The target was a UBC core domain-containing protein from the fungal family Mycosphaerellaceae, and the sequence used may represent one domain of it.

Target sequence: MAQQRLTKELHDIESNPPKGISAAVMDEDVFEWLAKIEGAPGGQNYDLSLHMPKDYPSSPPKIGLVTKVKHSKVDANGAIDLEVLTKEGWRQSGTVRDVLEEIRDMLRG

The binder was a nanobody (VHH), and both chains were numbered sequentially rather than by an antibody scheme.

Starting nanobody sequence: EVQLVESGGGVVQPGGSLRLSCVASRITSNFSSMAWYRQTPGNQRDWLATIFGNGNEMYADSVKGRFTVSRDNAKNTVYLQMNSLRPEDTALYYCRDNGRGYWGQGTLVTVSS

In silico complex, binder last:
């Protein structure tokens, strides 16, 4: 279930990518992804690592910034302070695409 | 069925350069990401670089600034340009079609005086 869902989500992102967002699997299974978020023109780009729980979509993806940034919602280890990434704020109808778009919007501003 | 064939490996002195190629046996979608890995004996494969479907690139810290991934979709080929090579870059290098999960057979790079 989780693997089939994540395979479909990845295919949808690859075939119809959100503006400024790229995603790909990092490893041999679909639970480890890499993503890149483009910043504003002339600005910084952001690399992310994603770790999907085995019970996805029951639990939210675990997403962290690999790129070091100074941002009020990002800690020194790259952890992102967004409610959508918490158990309480996550809904099973959510997608990795939606979360990545929310992170992009947070980073842009 | 997709087969990936890596080439361009060889023996090079420290500080040298090599360009690896990875050719797919049939057309890979412009949207599929491709990645490069390397492996030394007794160790797991290390991720090096990914080129995304839209042409964005991502690199492991160990190769940033020295390696460049690129693709030529007309030739179904992904390249890895390796500059400023070091003895620790000695490894078997693999490409991977991340969308389909295929691996190549590898090409050996030896960096030695």
């Amino acid at each position: 279930m989780a693997q089939q869902r994540l395979t479909k989500e990845l295919h949808d992102i690859e075939s119809n990518p959100p503006k400024g967002i790229s995603a790909a699997v990092m490893d041999e299974d679909v639970f480890e992804w890499l993503a890149k978020i483009e910043g504003a023109p002339g600005g910084q780009n952001y690399d992310l690592s994603l770790h999907m729980p085995k019970d996805y979509p029951s639990s939210p993806p675990k997403i962290g910034l690999v790129t070091k940034v100074k941002h009020s919602k990002v800690d020194a280890n790259g952890a992102i302070d967004l409610e959508v990434l918490t158990k309480e704020g996550w809904r099973q109808s959510g997608t990795v695409r939606d979360v990545l778009e929310e992170i992009r919007d947070m980073l842009r501003g | 069925e997709v087969q990936l064939v890596e080439s361009g490996g060889g023996v090079v002195q420290p500080g040298g350069s090599l360009r690896l190629s990875c050719v797919a046996s049939r057309i890979t979608s412009n949207f599929s990401s491709m990645a490069w890995y390397r492996q030394t004996p007794g160790n797991q494969r290390d991720w090096l670089a990914t080129i995304f479907g839209n042409g964005n690139e991502m690199y492991a810290d160990s190769v940033k600034g020295r390696f460049t991934v690129s693709r030529d979709n007309a030739k179904n080929t992904v390249y890895l340009q390796m500059n400023s090579l070091r003895p620790e870059d000695t490894a078997l290098y693999y490409c991977r079609d991340n969308g389909r999960g295929y691996w190549g057979q590898g090409t050996l790079v030896t960096v030695s005086s």

The site on the target comprised helical Glu14, strand residues Ile21 to Val25, Leu34 to Lys36, Glu38, Asp47 and Leu48, and a loop from Met26 to Glu28. It thus combined a nonpolar patch with several acidic side chains. All structures and effects on binding described here came from computation, not experiment. Each mutant was compared with its parent, the best design up to that point.

## Thr50Phe

The first substitution evaluated was Thr50Phe in CDR2, and the mutant was predicted to bind far more loosely than the parent. Threonine had only grazed the target's Ala24 and Leu34. With phenylalanine, no reliable complex could be modelled, suggesting that the space was too small for an aromatic ring.

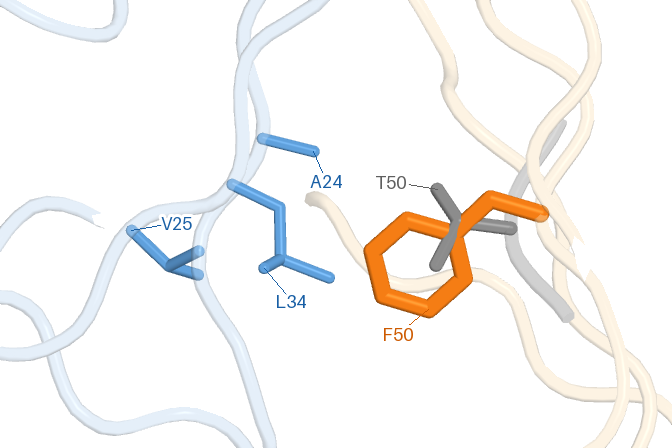
Thr50Phe beside target Ala24, Val25 and Leu34, with the old side chain in gray, the new in orange and target residues in blue. The close-ups each come from a single predicted structure, whose polar contacts are dashed; the description keeps to bonds found in a majority of the models.

## Arg96His and Asn98Thr

Together, Arg96His and Asn98Thr in CDR3 were computed to favor binding. Histidine packed against target Glu28, as arginine had. Threonine gave up asparagine's packing and hydrogen bond with target Val25, and only brushed Glu14, Ala24 and Val25. In the binder's framework, Tyr37 moved its hydrogen bond from the backbone of target Met26 to Asp27, and Arg45 lost its salt bridge to Glu28. These contacts did not readily explain the gain, and neither substitution could be credited alone. Both were carried forward.

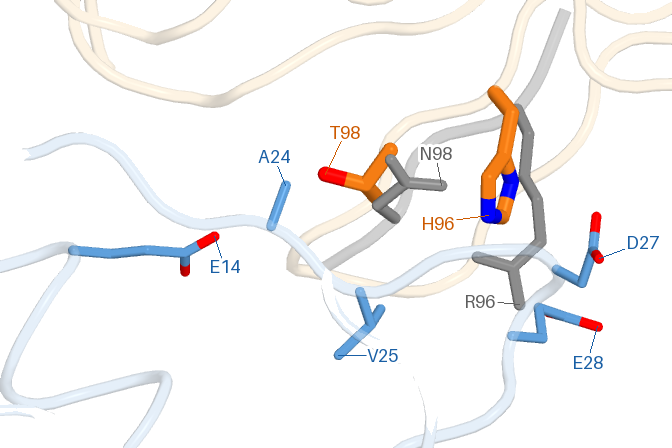
Arg96His and Asn98Thr with target Glu14, Ala24, Val25, Asp27 and Glu28.

## Phe52Leu

Compared with the parent, the CDR2 mutant Phe52Leu was predicted to bind much more weakly. The phenyl ring had lain across the target's Ser22, Ala23, Ala24 and Leu34, whereas the mutant gave no dependable binding geometry. Leucine is also hydrophobic, but its smaller, branched shape probably could not cover this strand surface as a flat ring did.

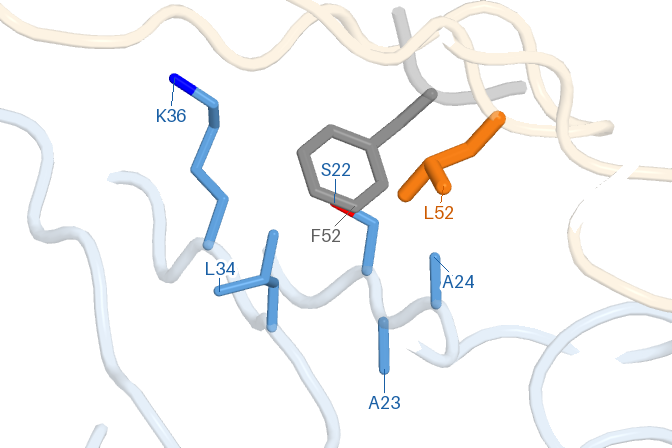
Phe52Leu with target Ser22, Ala23, Ala24, Leu34 and Lys36.

## Gly99Ser

Gly99Ser in CDR3 produced a gain in predicted affinity. Glycine had scarcely reached target Glu14, but serine formed a hydrogen bond with it, and the binder's Phe31 also came to pack against that residue. A small hydroxyl donor is a plausible partner for a carboxylate on a helix surface. The substitution was retained.

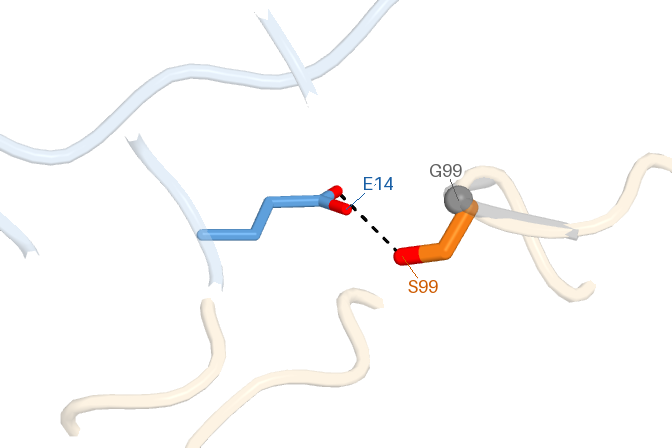
Gly99Ser beside target Glu14.

## Gly101Pro

When Gly101Pro in CDR3 was evaluated, the modelled binding was looser than the parent's. Both residues made only marginal contact with target Glu28. The binder's Phe52 gained packing on target Leu34 and Ala35, but its Ser99 lost the hydrogen bond to Glu14. Proline restricts the backbone and may have shifted the loop.

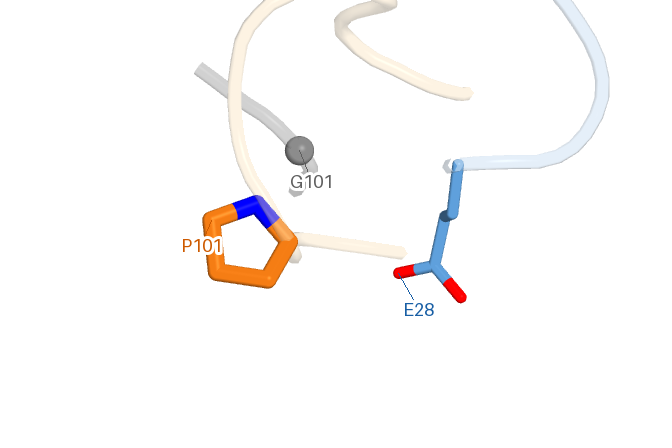
Gly101Pro near target Glu28.

## Asn56Asp and Ser99Arg

The pairing of Asn56Asp in CDR2 with Ser99Arg was computed to be strongly unfavorable. Asparagine had hydrogen bonded to target Ser22 and Glu38. Aspartate kept the first bond but placed a negative charge near Glu38. Arginine replaced serine's hydrogen bond with a salt bridge and packing at target Glu14. The binder's Phe31 lost its packing there, while Phe52 gained some on target Leu34. Repulsion was a likely cause, although this mutant could not separate the two substitutions.

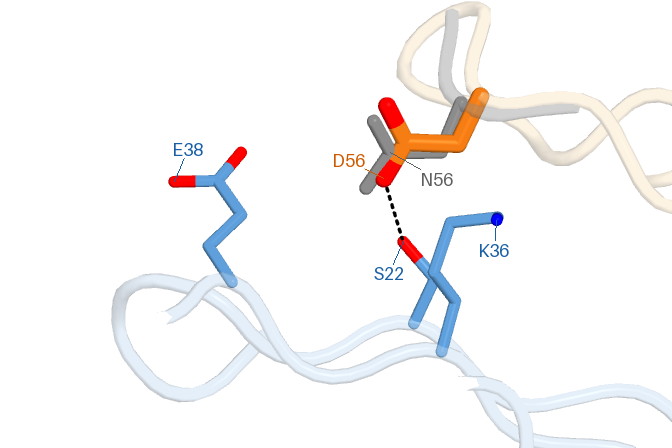
Asn56Asp with target Ser22, Lys36 and Glu38.

## Ser33Glu

Relative to the parent, the CDR1 mutant Ser33Glu was expected to bind far more weakly. Serine had sat in light contact with the target's Glu14, Ala23 and Ala24, and the mutant could not be placed on the target with confidence. Glutamate may have been too long for this space, and it would also have brought a like charge toward Glu14.

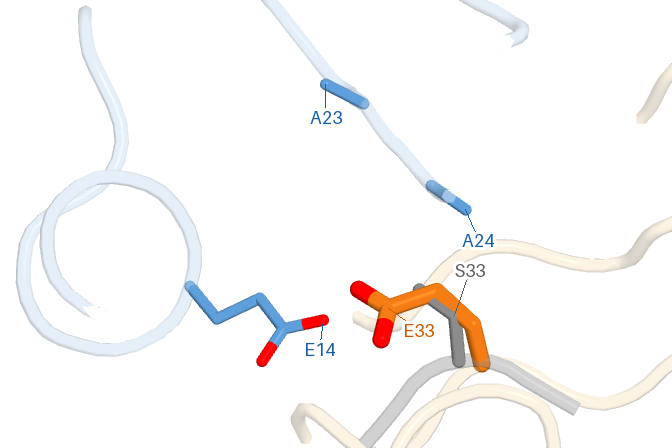
Ser33Glu with target Glu14, Ala23 and Ala24.

## Asn56Asp

Asn56Asp alone caused a large loss of predicted affinity. Aspartate still packed on target Lys36, but both hydrogen bonds, to Ser22 and Glu38, disappeared. Added packing of the binder's Phe52 on target Leu34 did not compensate. With shape almost unchanged, the loss probably came from replacing an amide donor with a carboxylate beside Glu38. This substitution could therefore have sufficed to explain the earlier double mutant's result.

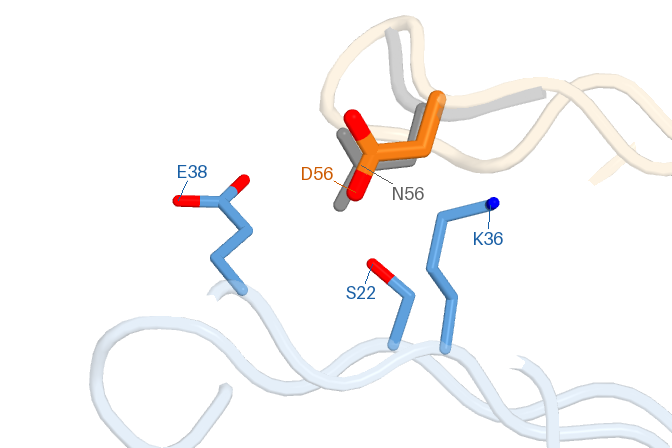
Asn56Asp with target Ser22, Lys36 and Glu38.

## Ser33Lys

Ser33Lys was evaluated next and gave a much looser predicted binder than the parent. Lysine might in principle have paired with target Glu14, which serine only skimmed, but no credible complex emerged. Because both charges had now fared badly here, size seemed a better explanation than the sign of the charge.

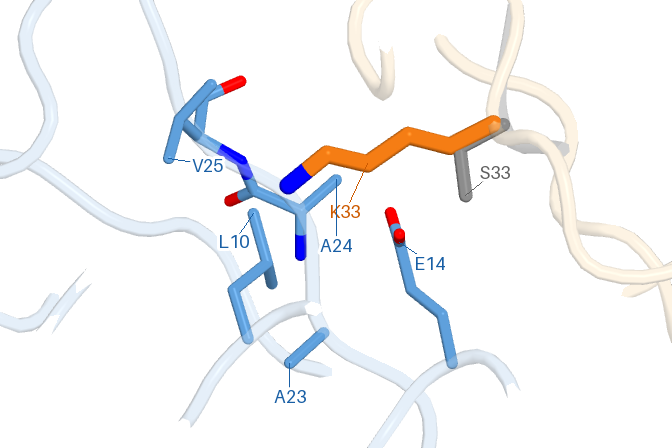
Ser33Lys laid onto the parent's pose, with target Leu10, Glu14, Ala23, Ala24 and Val25.

## His96Tyr

His96Tyr had essentially no effect on computed binding. Tyrosine preserved histidine's packing against target Glu28 and added a hydrogen bond to that residue's backbone. Either ring apparently served, and the extra bond brought no evident benefit. The parent kept histidine.

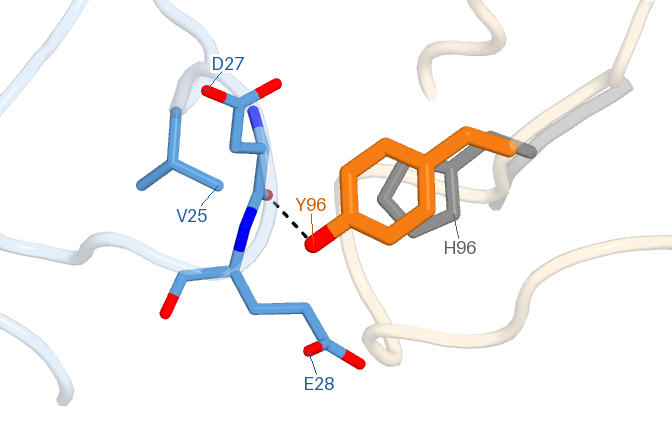
His96Tyr with target Val25, Asp27 and Glu28.

## Met58Tyr and Ser99Asn

Against the parent, the mutant combining Met58Tyr in CDR2 with Ser99Asn was predicted to bind far more weakly. Tyrosine kept methionine's packing on target Leu34, Ala35 and Asp47, lost Lys36, and reached Leu48, hydrogen bonding to its backbone. Asparagine kept the bond to target Glu14 and packed on it and Leu10. The binder's Phe52 gained packing on target Leu34 and Ala35, while Phe31 lost its packing on Glu14. The contacts left the loss unexplained, and it could not be assigned to either substitution.

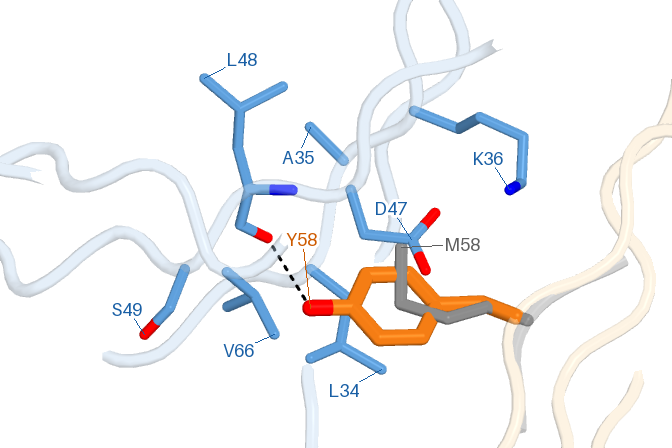
Met58Tyr with target Leu34, Ala35, Lys36, Asp47, Leu48, Ser49 and Val66.

## Thr50Val

Thr50Val brought a gain in predicted affinity. Valine touched target Ala24 and Leu34 as lightly as threonine had, so no new contact accounted for the improvement. Exchanging a hydroxyl for a methyl group probably suited these nonpolar neighbors while avoiding the bulk of phenylalanine. Valine was carried forward.

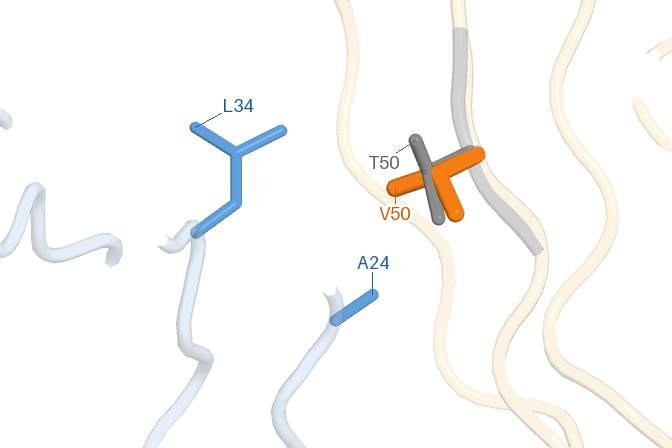
Thr50Val beside target Ala24 and Leu34.

## Ser99Leu

On evaluation, Ser99Leu yielded a binder predicted to be about as tight as the parent. Leucine gave up the hydrogen bond to target Glu14 but packed along the helix at Leu10, His11 and Glu14, while the binder's Ser33 took over hydrogen bonding to Glu14. These changes appeared to balance, and serine was kept.

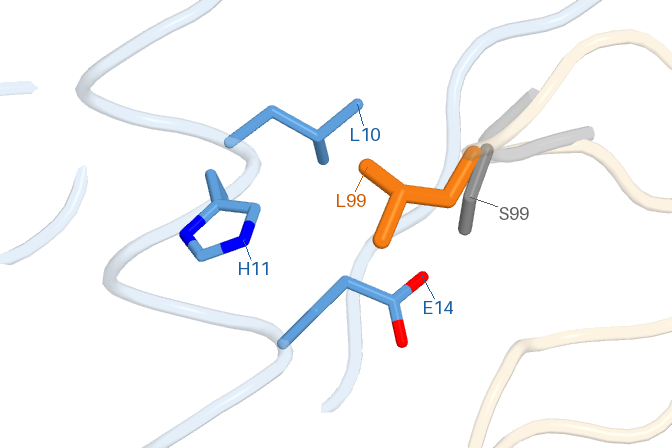
Ser99Leu with target Leu10, His11 and Glu14.

## Ser33Asn and Ser99Leu

In combination, Ser33Asn and Ser99Leu were highly unfavorable for modelled binding. Leucine packed on the target helix as before, and the binder's Met58 gained packing on target Lys36. Where serine had made little contact, asparagine packed on target Glu14 and Ala24 and hydrogen bonded to Glu14 and the Ala23 backbone. Since Ser99Leu alone had been neutral, the loss pointed to Ser33Asn. Despite its added contacts, even this modest enlargement may have crowded the interface.

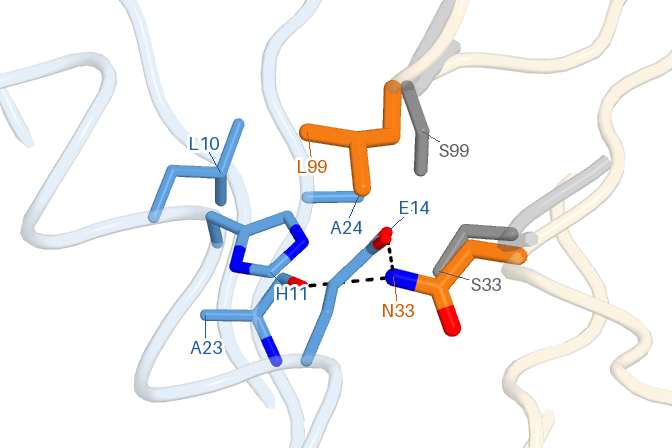
Ser33Asn and Ser99Leu with target Leu10, His11, Glu14, Ala23 and Ala24.

## Asn56Gly

The Asn56Gly mutant was computed to bind more weakly than the parent. Removing the side chain eliminated the hydrogen bonds to target Ser22 and Glu38 and left only a faint contact with Lys36. The penalty was milder than with aspartate, consistent with glycine losing the amide's interactions without adding repulsion.

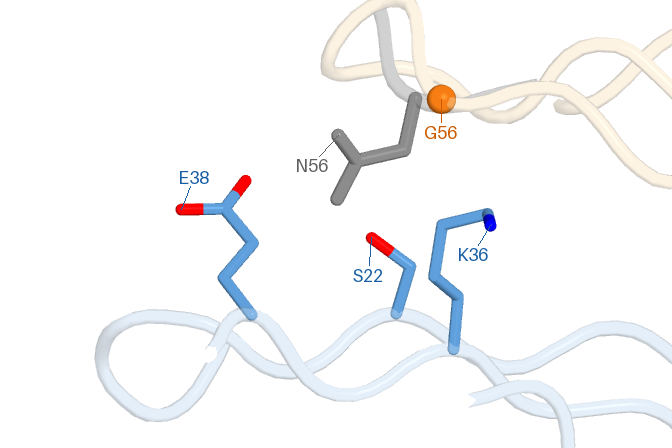
Asn56Gly with target Ser22, Lys36 and Glu38.

## Thr98Gly

Thr98Gly led to a large drop in predicted affinity. Threonine had lightly touched target Ala24 and Val25, and glycine retained only the marginal contact with Val25. So small a change in contacts hardly explained the result. The branched side chain may have filled space or steadied CDR3, which glycine would leave more flexible.

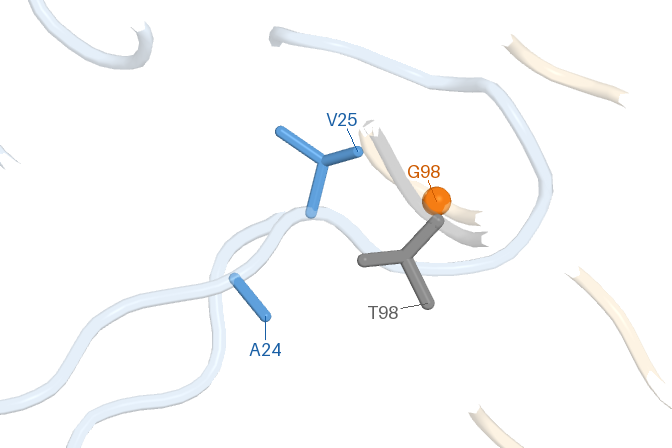
Thr98Gly beside target Ala24 and Val25.

## Thr98His and Ser99Asp

Thr98His and Ser99Asp were evaluated together, giving a far looser predicted binder than the parent. The mutant had no reliable modelled complex. Histidine may have been too bulky for threonine's place beside target Ala24 and Val25, and aspartate would have set a negative charge where serine had hydrogen bonded to target Glu14. Either or both could have been responsible.

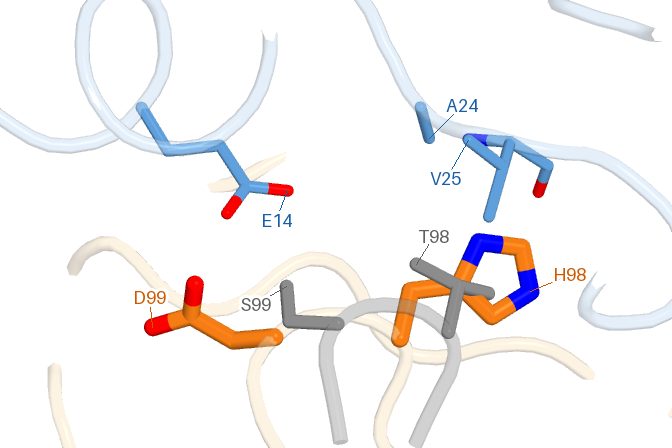
Thr98His and Ser99Asp with target Glu14, Ala24 and Val25.

## Glu57Thr

Glu57Thr in CDR2 left computed binding about unchanged. Both residues hydrogen bonded to target Lys36 through the binder's backbone, which probably explained why the side chain mattered little. The substitution was not adopted.

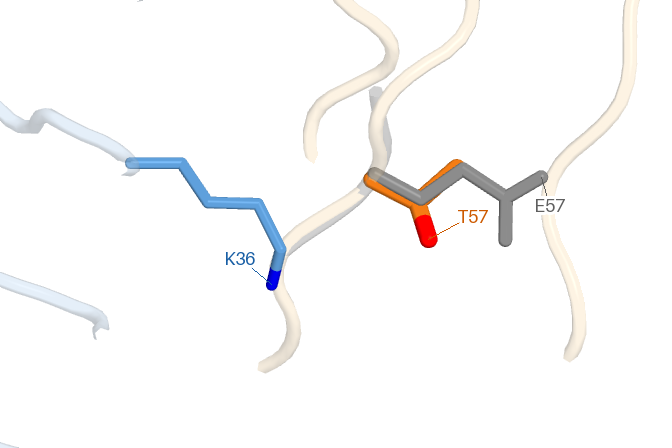
Glu57Thr beside target Lys36.

## The resulting design and the target's preferences

The best design overall carried Thr50Val, Arg96His, Asn98Thr and Gly99Ser. Its interface was modelled with confidence, and it was predicted to bind far better than the starting nanobody.

Final nanobody sequence: EVQLVESGGGVVQPGGSLRLSCVASRITSNFSSMAWYRQTPGNQRDWLAVIFGNGNEMYADSVKGRFTVSRDNAKNTVYLQMNSLRPEDTALYYCHDTSRGYWGQGTLVTVSS

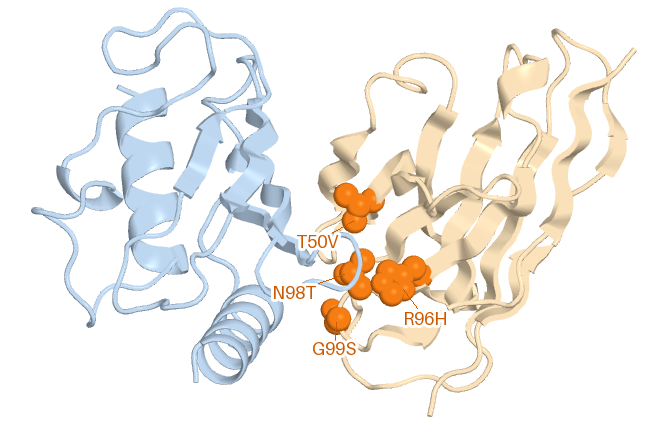
The whole final complex, with the target in pale blue, the binder in pale orange and side chains that differ from the start as orange spheres.

The predictions favored a CDR2 closely fitted to the target's strands. This meant an aromatic ring at binder position 52 over target Ser22 to Ala24, a small nonpolar residue at 50, and a neutral amide at 56 bonding to target Ser22 and Glu38. The binder's Asn54 also bonded to Ser22, and its Met58 packed on target Leu34 and Asp47, while position 57 contributed through its backbone. Framework residues Trp47, Tyr37 and Trp103, which were never varied, engaged the target's Met26, Asp27 and Glu28, respectively.

In CDR3, the predictions favored threonine over glycine at 98, accepted histidine or tyrosine at 96, and supported either serine or leucine at 99 against the target helix. They argued against enlarging the binder's Ser33, placing a ring at 50, replacing the ring at 52 with leucine, bringing a negative charge to 56, or introducing glycine at 56 or 98 or proline at 101. Overall, they favored side chains matched to their surroundings in size and polarity over those that merely added contacts.